How can one protein surface satisfy acids, a base and greasy side chains all at once? That is the problem posed by this site on ClpS, the ATP-dependent Clp protease adaptor, from Planctomycetaceae. Its helices place carboxylates beside aliphatic and aromatic groups, while a loop presents an arginine. A binder must cover the nonpolar patches without stranding the charges.

The target sequence is: MIATPDVSEPEAQVRPKHRAEPSKTKPKKQPQYAVIVLNDDLHTYDYVIEALCRVCGHSVVSAYQLAKEVDETGRAIVWTGTLELAELKRDQLRGFGPDTYARQPVEFPLGVVIEPLPA

The starting binder, an antibody Fv, is: VH: EVQLQESGAELVRPGTSVKMSCKAAGYTFTKYYMGWVKQRPGHGLEWIGDIYPKKGETNYNEKFKGKATLTADTSSSTAYMQLSSLTSEDSALYYCARDNKKHEYHLAYWGQGTLVTVSA VL: DIVMTQSPASLSASVGETVTITCRASENITFLVTWYQQKQGKSPQLLVYNAAILEEGVPSRFSGSGSGTQFSLKINSLQPEDFGSYYCQHAKRVPLTFGTGTKLEIK

Predicted structure:
């Protein structure tokens, strides 16, 4: 009897790469979570780019595309993986520090939430 | 379409003042810094300063404090720069350039330049 | 103030050649460099920002690279419309400063 393939494939529109995905185990699906950055009109692109590069491992070019998506649509998925790692990424993004690229420093945290991805 | 239209060339005498304008169109004037850049013939580019029109907030290069005064009129979507106590060193081409709200200090849009000639 | 040092100051090249202009910052500016092109009698035009991102409408023969204190602008397959002056600028903090400029002339 051939085992049914697991429905564990991350959603196709998730664009940040991640390396923590342990999908090597046969037939088990792991719940996947998205780390989502929310737009505000005060954090600069340069701050968001630096944060996404350092916390989520994006290139400057891919981090720019995500910052643009946040600005244009209000939100973007910047990382995906297990809940525990998503919570770490969220906390690291929230705690990245003040945005000193802005002419007036932005001291409140970047808006970041976690949502489950569809199975 | 973003457009920055600067005022016409000025021929002025030493010791006087001149005020030039930069009329903005095609975007929300109050949401972006407007910068000013000096270019002398055969020289490079020098950032003078900028202004945030909504609040009148200004930043100046120390080299130009006391020389340049930046103002803005939000009702006419026009930024102004006044140069005081003119000398021959002030003869230059002066650009307004809009900062990019999303990438601070990136000057994506430039006016055509205002030529100031200081002559006795 | 952050000092931006460009080299070479002038450069002659033929159509079809590949040229590279470099810019050095006096301190670490991460990826915060912008490149402008200024053709004779025209306003400066933004080419590249954040070291490597091409402005909309800029031909793909232009590319930028670098980080920290060393940055480069590369023009592949030089075209007649590419000659003029090129300036780097740091975008880290006020006052903004520009590189000394590179005049690119056609042979």
């Amino acid at each position: 009897m051939i085992a049914t393939p697991d429905v564990s494939e991350p959603e196709a529109q998730v664009r940040p790469k991640h390396r923590a995905e342990p999908s090597k185990t046969k037939p088990k699906k792991q719940p996947q979570y998205a780390v989502i950055v929310l737009n505000d009109d005060l954090h600069t692109y340069d701050y968001v780019i630096e944060a996404l590069c350092r916390v989520c491992g994006h290139s400057v070019v891919s981090a720019y595309q995500l910052a643009k998506e946040v600005d244009e649509t209000g939100r973007a998925i910047v990382w995906t993986g297990t809940l525990e790692l998503a919570e770490l990424k969220r906390d690291q993004l929230r705690g990245f520090g003040p945005d000193t690229y802005a002419r007036q420093p932005v001291e409140f945290p970047l808006g970041v939430v976690i949502e489950p991805l569809p199975a | 379409e973003v457009q920055l239209q600067e005022s016409g060339a000025e021929l002025v005498r030493p010791g006087t003042s001149v005020k030039m304008s930069c009329k903005a169109a095609g975007y929300t004037f109050t949401k972006y810094y407007m910068g000013w850049v000096k270019q002398r013939p055969g020289h490079g580019l020098e950032w003078i300063g900028d202004i945030y029109p909504k609040k009148g907030e200004t930043n100046y290069n120390e080299k130009f404090k006391g020389k340049a005064t930046l103002t803005a009129d939000t009702s006419s979507s026009t930024a102004y720069m006044q140069l005081s106590s003119l000398t021959s060193e002030d003869s230059a081409l002066y650009y307004c350039a809009r900062d990019n709200k999303k990438h601070e200090y990136h000057l994506a849009y430039w006016g055509q330049g205002t030529l100031v000639t200081v002559s006795a | 103030d952050i000092v931006m040092t460009q080299s070479p100051a002038s450069l002659s090249a033929s159509v079809g050649e590949t040229v590279t202009i470099t810019c050095r910052a006096s301190e670490n500016i991460t990826f915060l460099v912008t490149w402008y092109q200024q053709k004779q009698g025209k306003s400066p035009q933004l080419l590249v920002y954040n070291a490597a991102i091409l402005e909309e409408g800029v031909p793909s023969r232009f590319s930028g690279s670098g980080s920290g204190t060393q940055f480069s602008l590369k023009i592949n397959s030089l075209q007649p419309e590419d000659f003029g002056s090129y300036y780097c600028q740091h975008a880290k903090r006020v006052p903004l400063t520009f590189g000394t400029g590179t005049k690119l002339e056609i042979k």

HC and LC mark the binder's heavy and light chains, each numbered sequentially and not by an antibody scheme. All structures and outcomes here come from computation, not from experiment. Each variant is compared with the reference, the best design up to that point, which is initially the starting Fv.

## Variant 1: LC position 32

LC Leu32, in CDR-L1, packs against target Asp46 and Tyr101. Is the Leu32Tyr variant worth pursuing for binding?

Prediction: No, it is expected to bind far worse. The complex has no reliable modelled arrangement, so new contacts cannot be assigned. A rigid phenol ring may be hard to fit where the smaller leucine sits. Leucine stays.

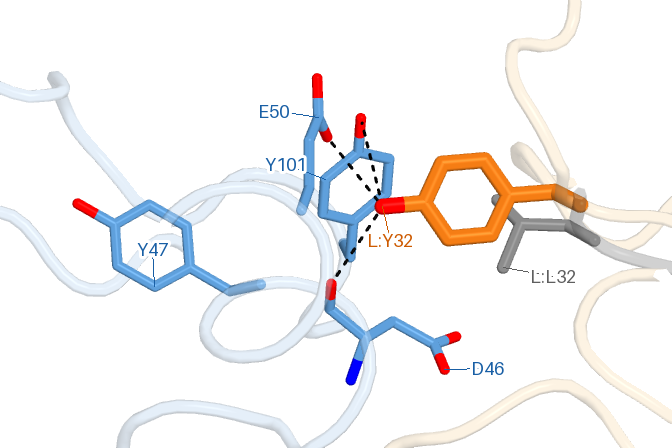
LC Leu32Tyr is shown with target Asp46, Tyr47, Glu50 and Tyr101, with the old side chain gray, the new one orange and target residues blue. Dashes in these pictures mark polar contacts in a single prediction; only those that persist from model to model count as bonds in the text.

## Variant 2: HC position 102

HC Lys102, in CDR-H3, packs against target Tyr45 and Asp71, forming a backbone-to-backbone hydrogen bond with the first and a salt bridge with the second. What is the binding outcome of Lys102His?

Prediction: No meaningful shift. Histidine makes only a hydrogen bond to Asp71, which suggests that the lysine's fuller set of contacts adds little net benefit. The reference keeps lysine.

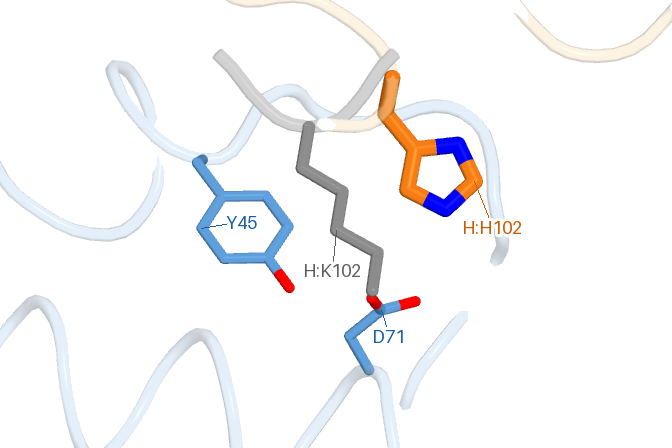
HC Lys102His is shown with target Tyr45 and Asp71.

## Variant 3: HC position 59

HC Asn59, in CDR-H2, only grazes target Arg103. Should we expect Asn59Gln to leave binding intact, or change it?

Prediction: Change it, for the better. Glutamine carries the same amide one carbon farther out, yet it too only grazes Arg103, and HC Glu57 loses its hydrogen bond to target Gln104. The contacts do not explain the gain. This variant becomes the reference.

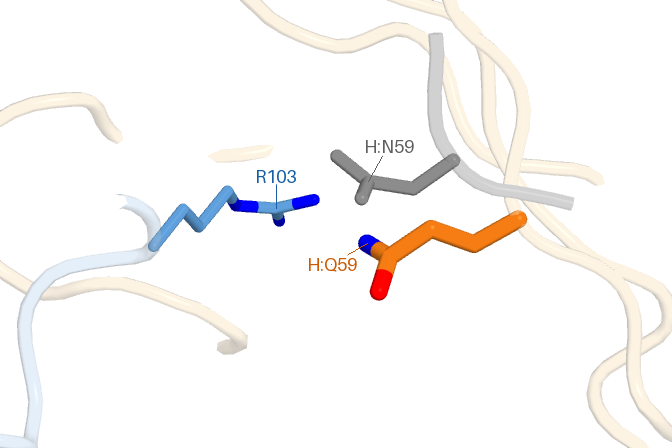
HC Asn59Gln is shown with target Arg103.

## Variant 4: HC position 105

HC Tyr105, in CDR-H3, lies against target Arg103. Does Tyr105Lys hurt or help binding?

Prediction: Neither. Lysine gives up that packing and hydrogen-bonds to the backbone of target Tyr101, while HC His106 gains a hydrogen bond to target Asp46. The new polar contacts may roughly offset the lost aromatic one. The replacement is not carried forward from this variant.

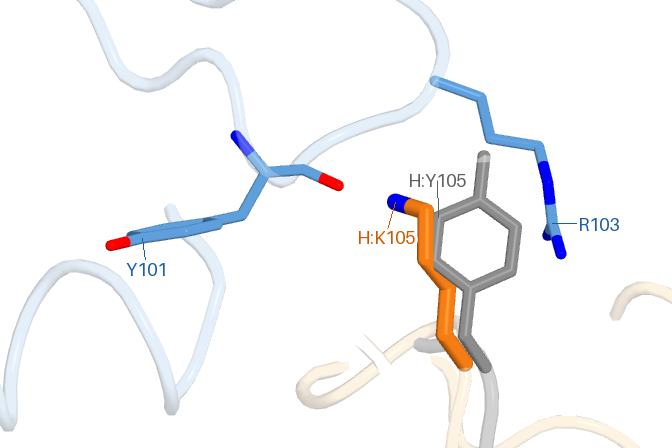
HC Tyr105Lys is shown with target Tyr101 and Arg103.

## Variant 5: LC position 32

LC Leu32 still rests against target Asp46 and Tyr101. Is Leu32Phe a cause for concern about binding?

Prediction: Yes, binding is predicted to worsen greatly, and no dependable placement of the binder emerges. Phenylalanine lacks tyrosine's hydroxyl, so the difficulty in this background probably lies in the size or shape of the ring. Leucine is retained.

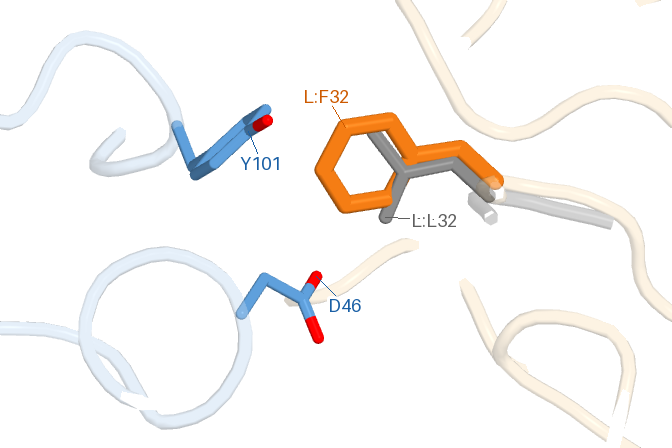
LC Leu32Phe, laid onto the reference's pose, is shown with target Asp46 and Tyr101.

## Variant 6: LC position 50

LC Asn50, in CDR-L2, hydrogen-bonds to target Asp46. Is the Asn50Met variant worth pursuing for binding?

Prediction: No, computed binding is far worse, and the docking is too uncertain to reveal contacts. Methionine is longer and cannot donate a side-chain hydrogen bond, so it plausibly leaves the carboxylate covered but short of a partner. Asparagine stays.

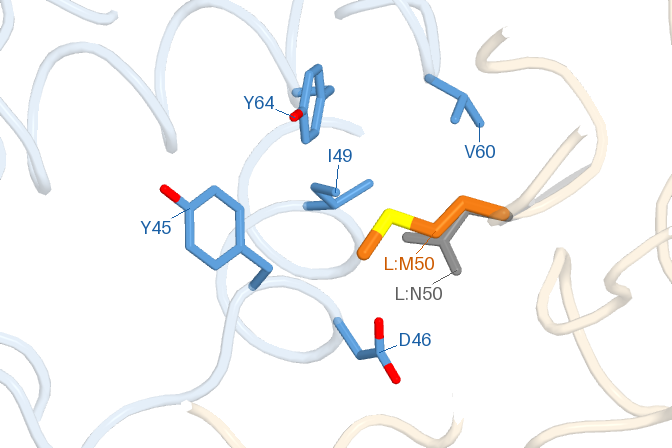
LC Asn50Met is shown with target Tyr45, Asp46, Ile49, Val60 and Tyr64.

## Variant 7: HC position 103 and LC position 32

In the reference, HC His103 of CDR-H3 packs against target Tyr45 and Tyr64 and hydrogen-bonds to Asp46. LC Leu32 touches target Asp46 and Tyr101. What is the binding outcome of HC His103Phe/LC Leu32Phe?

Prediction: A reduction. Both phenylalanines keep the packing partners of the residues they replace, but the hydrogen bond from HC position 103 to Asp46 is gone. That loss may contribute, although His103Phe is not tested alone. The pair fares less badly than Leu32Phe by itself, so a ring at LC position 32 can evidently be accommodated in some settings. Neither replacement is kept.

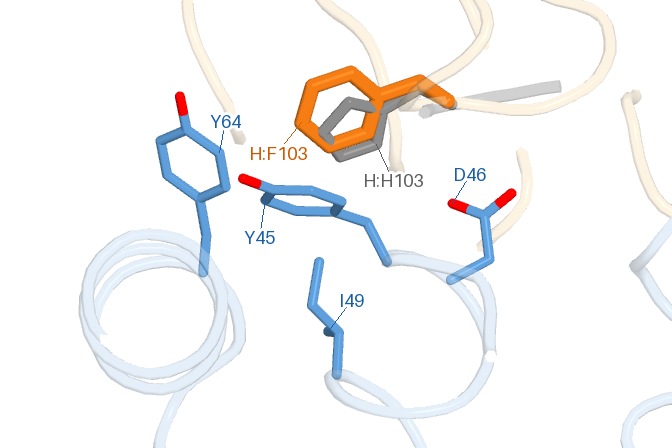
HC His103Phe is shown with target Tyr45, Asp46, Ile49 and Tyr64.

## Variant 8: HC position 105 and LC position 30

HC Tyr105 packs against target Arg103, and LC Thr30, in CDR-L1, brushes target Tyr101. Should we expect HC Tyr105Lys/LC Thr30Val to leave binding intact, or change it?

Prediction: Change it, for the better. The binder shifts on the target. Lys105 hydrogen-bonds to the Tyr101 backbone and packs against Arg103, despite their like charges. Val30, with a methyl in place of threonine's hydroxyl, only brushes target Glu50 and Tyr101. HC Gln59 now packs against Arg103, while HC Lys102 loses its packing with target Tyr45 and its salt bridge to Asp71.

Since Tyr105Lys alone is neutral against the same reference, valine appears to matter, perhaps by favoring the shifted arrangement. Whether it would help without the lysine is unknown. Both replacements enter the reference.

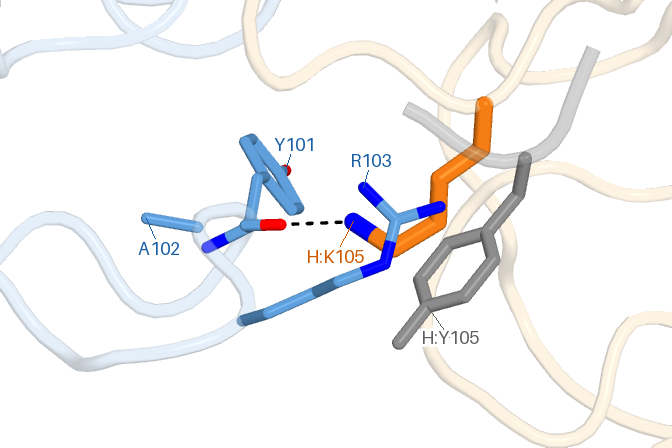
HC Tyr105Lys is shown with target Tyr101, Ala102 and Arg103.

## Variant 9: LC position 31

LC Phe31, in CDR-L1, covers target Ile49, Glu50 and Val60. Does Phe31Pro hurt or help binding?

Prediction: It hurts, and severely. No trustworthy model of the complex results. Proline offers much less nonpolar surface and also constrains the backbone, so lost packing, a distorted loop or both could be responsible. Phenylalanine stays.

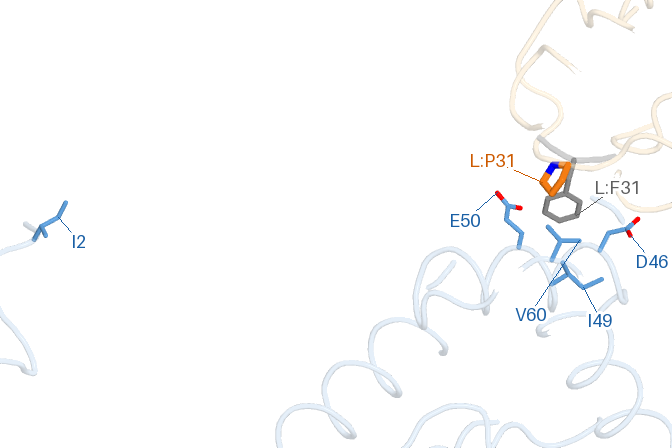
LC Phe31Pro is shown with target Ile2, Asp46, Ile49, Glu50 and Val60.

## Variant 10: HC position 57

HC Glu57, in CDR-H2, makes only glancing contact with target Gln104 in this reference. Is Glu57Gln a cause for concern about binding?

Prediction: No, it seems to leave binding alone. The binder's placement shifts, but glutamine touches Gln104 just as lightly. The negative charge appears to count for little beside this neutral partner. The reference keeps glutamate.

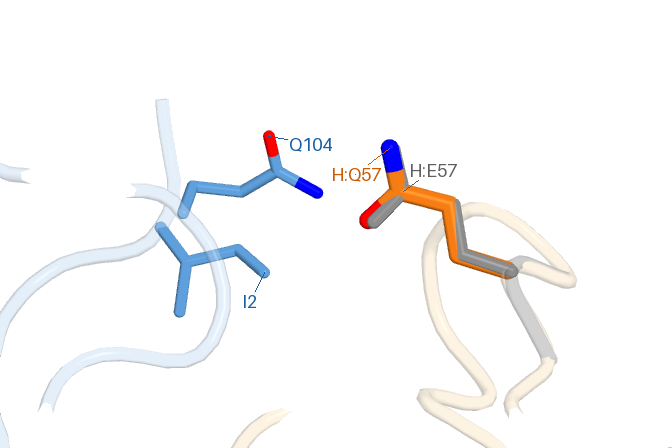
HC Glu57Gln is shown with target Ile2 and Gln104, with the old binder laid onto the new pose.

## Variant 11: HC position 59

HC Gln59 now packs against target Arg103. Is the Gln59Asn variant, which restores the starting residue, worth pursuing for binding?

Prediction: Yes, it is expected to bind better. Asparagine hardly reaches Arg103, so added contact is not the explanation. Opposite replacements at this position have each helped, which suggests that the preference depends on the surrounding design and is no fixed rule about length. Asn59 returns to the reference.

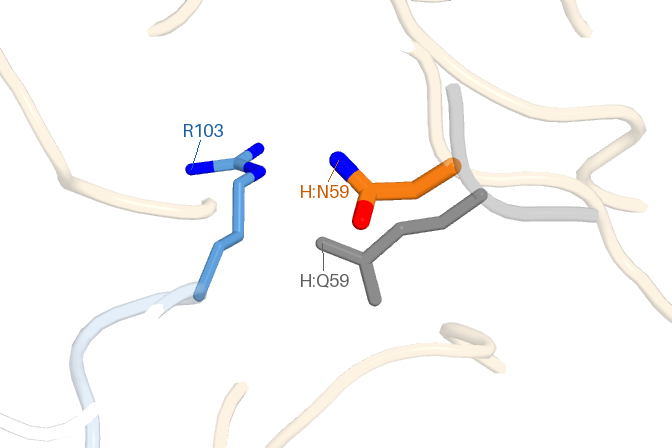
HC Gln59Asn is shown with target Arg103.

## Variant 12: LC position 52

LC Ala52, in CDR-L2, is only just in contact with target Val61. What is the binding outcome of Ala52Val?

Prediction: An improvement. Valine packs against target Val60, which LC Phe31 and LC Ile53 also contact. Its two extra methyl groups probably extend this hydrophobic cluster without burying a polar atom. The replacement joins the reference.

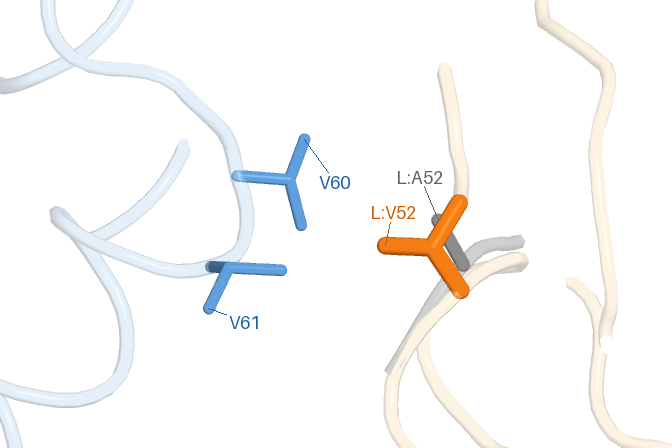
LC Ala52Val is shown with target Val60 and Val61.

## Variant 13: HC position 105

HC Lys105 hydrogen-bonds to the backbone of target Tyr101 and lies along target Arg103, close to its positive charge. Should we expect Lys105Tyr to leave binding intact, or change it?

Prediction: Change it, for the worse. Tyrosine makes the same kinds of contact and removes the like-charge pairing, so the local chemistry does not account for the decline. Elsewhere, HC Lys102 loses a salt bridge to target Asp41, and HC His103 loses a hydrogen bond to that residue's backbone. Lysine may support the present arrangement of CDR-H3, a benefit not evident when it is introduced alone in variant 4. Lysine stays.

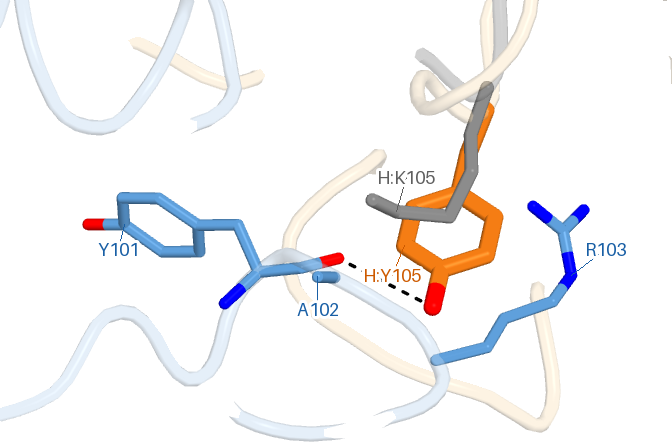
HC Lys105Tyr is shown with target Tyr101, Ala102 and Arg103.

## Variant 14: HC position 102

The salt-bridge partner of HC Lys102 is now target Asp41. Does Lys102His hurt or help binding in this setting?

Prediction: Neither. Histidine makes no persistent contact with the target, yet modelled binding is about the same. As with Asp71 earlier, the salt bridge seems dispensable, perhaps because its attraction barely repays the cost of drawing the charges out of water. The reference is unchanged.

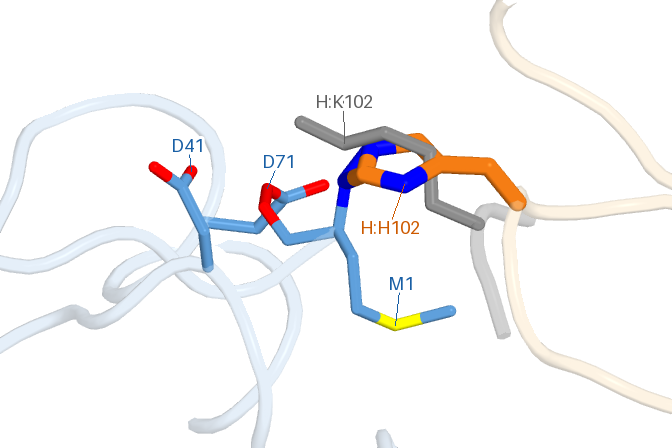
HC Lys102His is shown with target Met1, Asp41 and Asp71.

## The resulting design

The best design is variant 12, which differs from the start by HC Tyr105Lys/LC Thr30Val/LC Ala52Val. Its interface is modelled with confidence, and it is predicted to bind far better than the starting Fv.

Its sequence is: VH: EVQLQESGAELVRPGTSVKMSCKAAGYTFTKYYMGWVKQRPGHGLEWIGDIYPKKGETNYNEKFKGKATLTADTSSSTAYMQLSSLTSEDSALYYCARDNKKHEKHLAYWGQGTLVTVSA VL: DIVMTQSPASLSASVGETVTITCRASENIVFLVTWYQQKQGKSPQLLVYNAVILEEGVPSRFSGSGSGTQFSLKINSLQPEDFGSYYCQHAKRVPLTFGTGTKLEIK

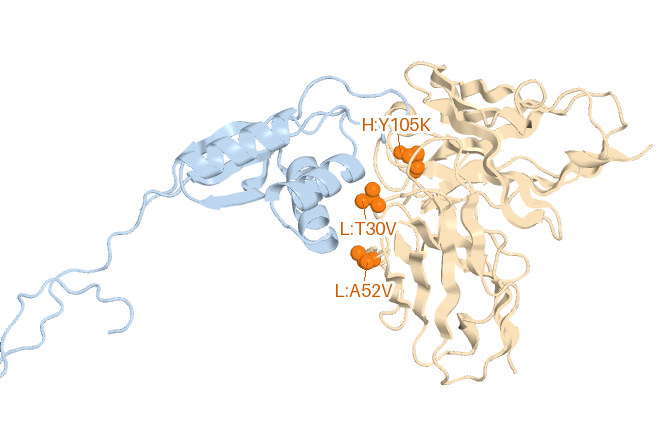
The whole final complex is shown with the target pale blue, the binder pale orange and the side chains that differ from the start as orange spheres.

## What the target asks of a binder

The predictions favor nonpolar cover over the target's helical face. LC Phe31 spreads across Ile49, Glu50 and Val60, LC Val52 adds packing at Val60, and LC Ile53 and LC Tyr49 meet Tyr64. Target Asp46 appears to need hydrogen-bond donors, supplied by LC Asn50 and HC His106, with a leucine at LC position 32 lying against it and Tyr101.

In the target's loop, Arg103 forms salt bridges with HC Asp50 and HC Asp99 and packs against HC Tyr33. These persist from start to finish, although no variant tests them. Lysine at HC position 105 is favored in a design that also carries LC Val30. HC positions 57 and 102 tolerate the polar replacements tried, and the preferred amide at HC position 59 depends on context.

The predictions argue against aromatic rings at LC position 32, proline at LC position 31 and methionine at LC position 50. More tentatively, they disfavor any replacement that takes a hydrogen-bond partner away from target Asp46.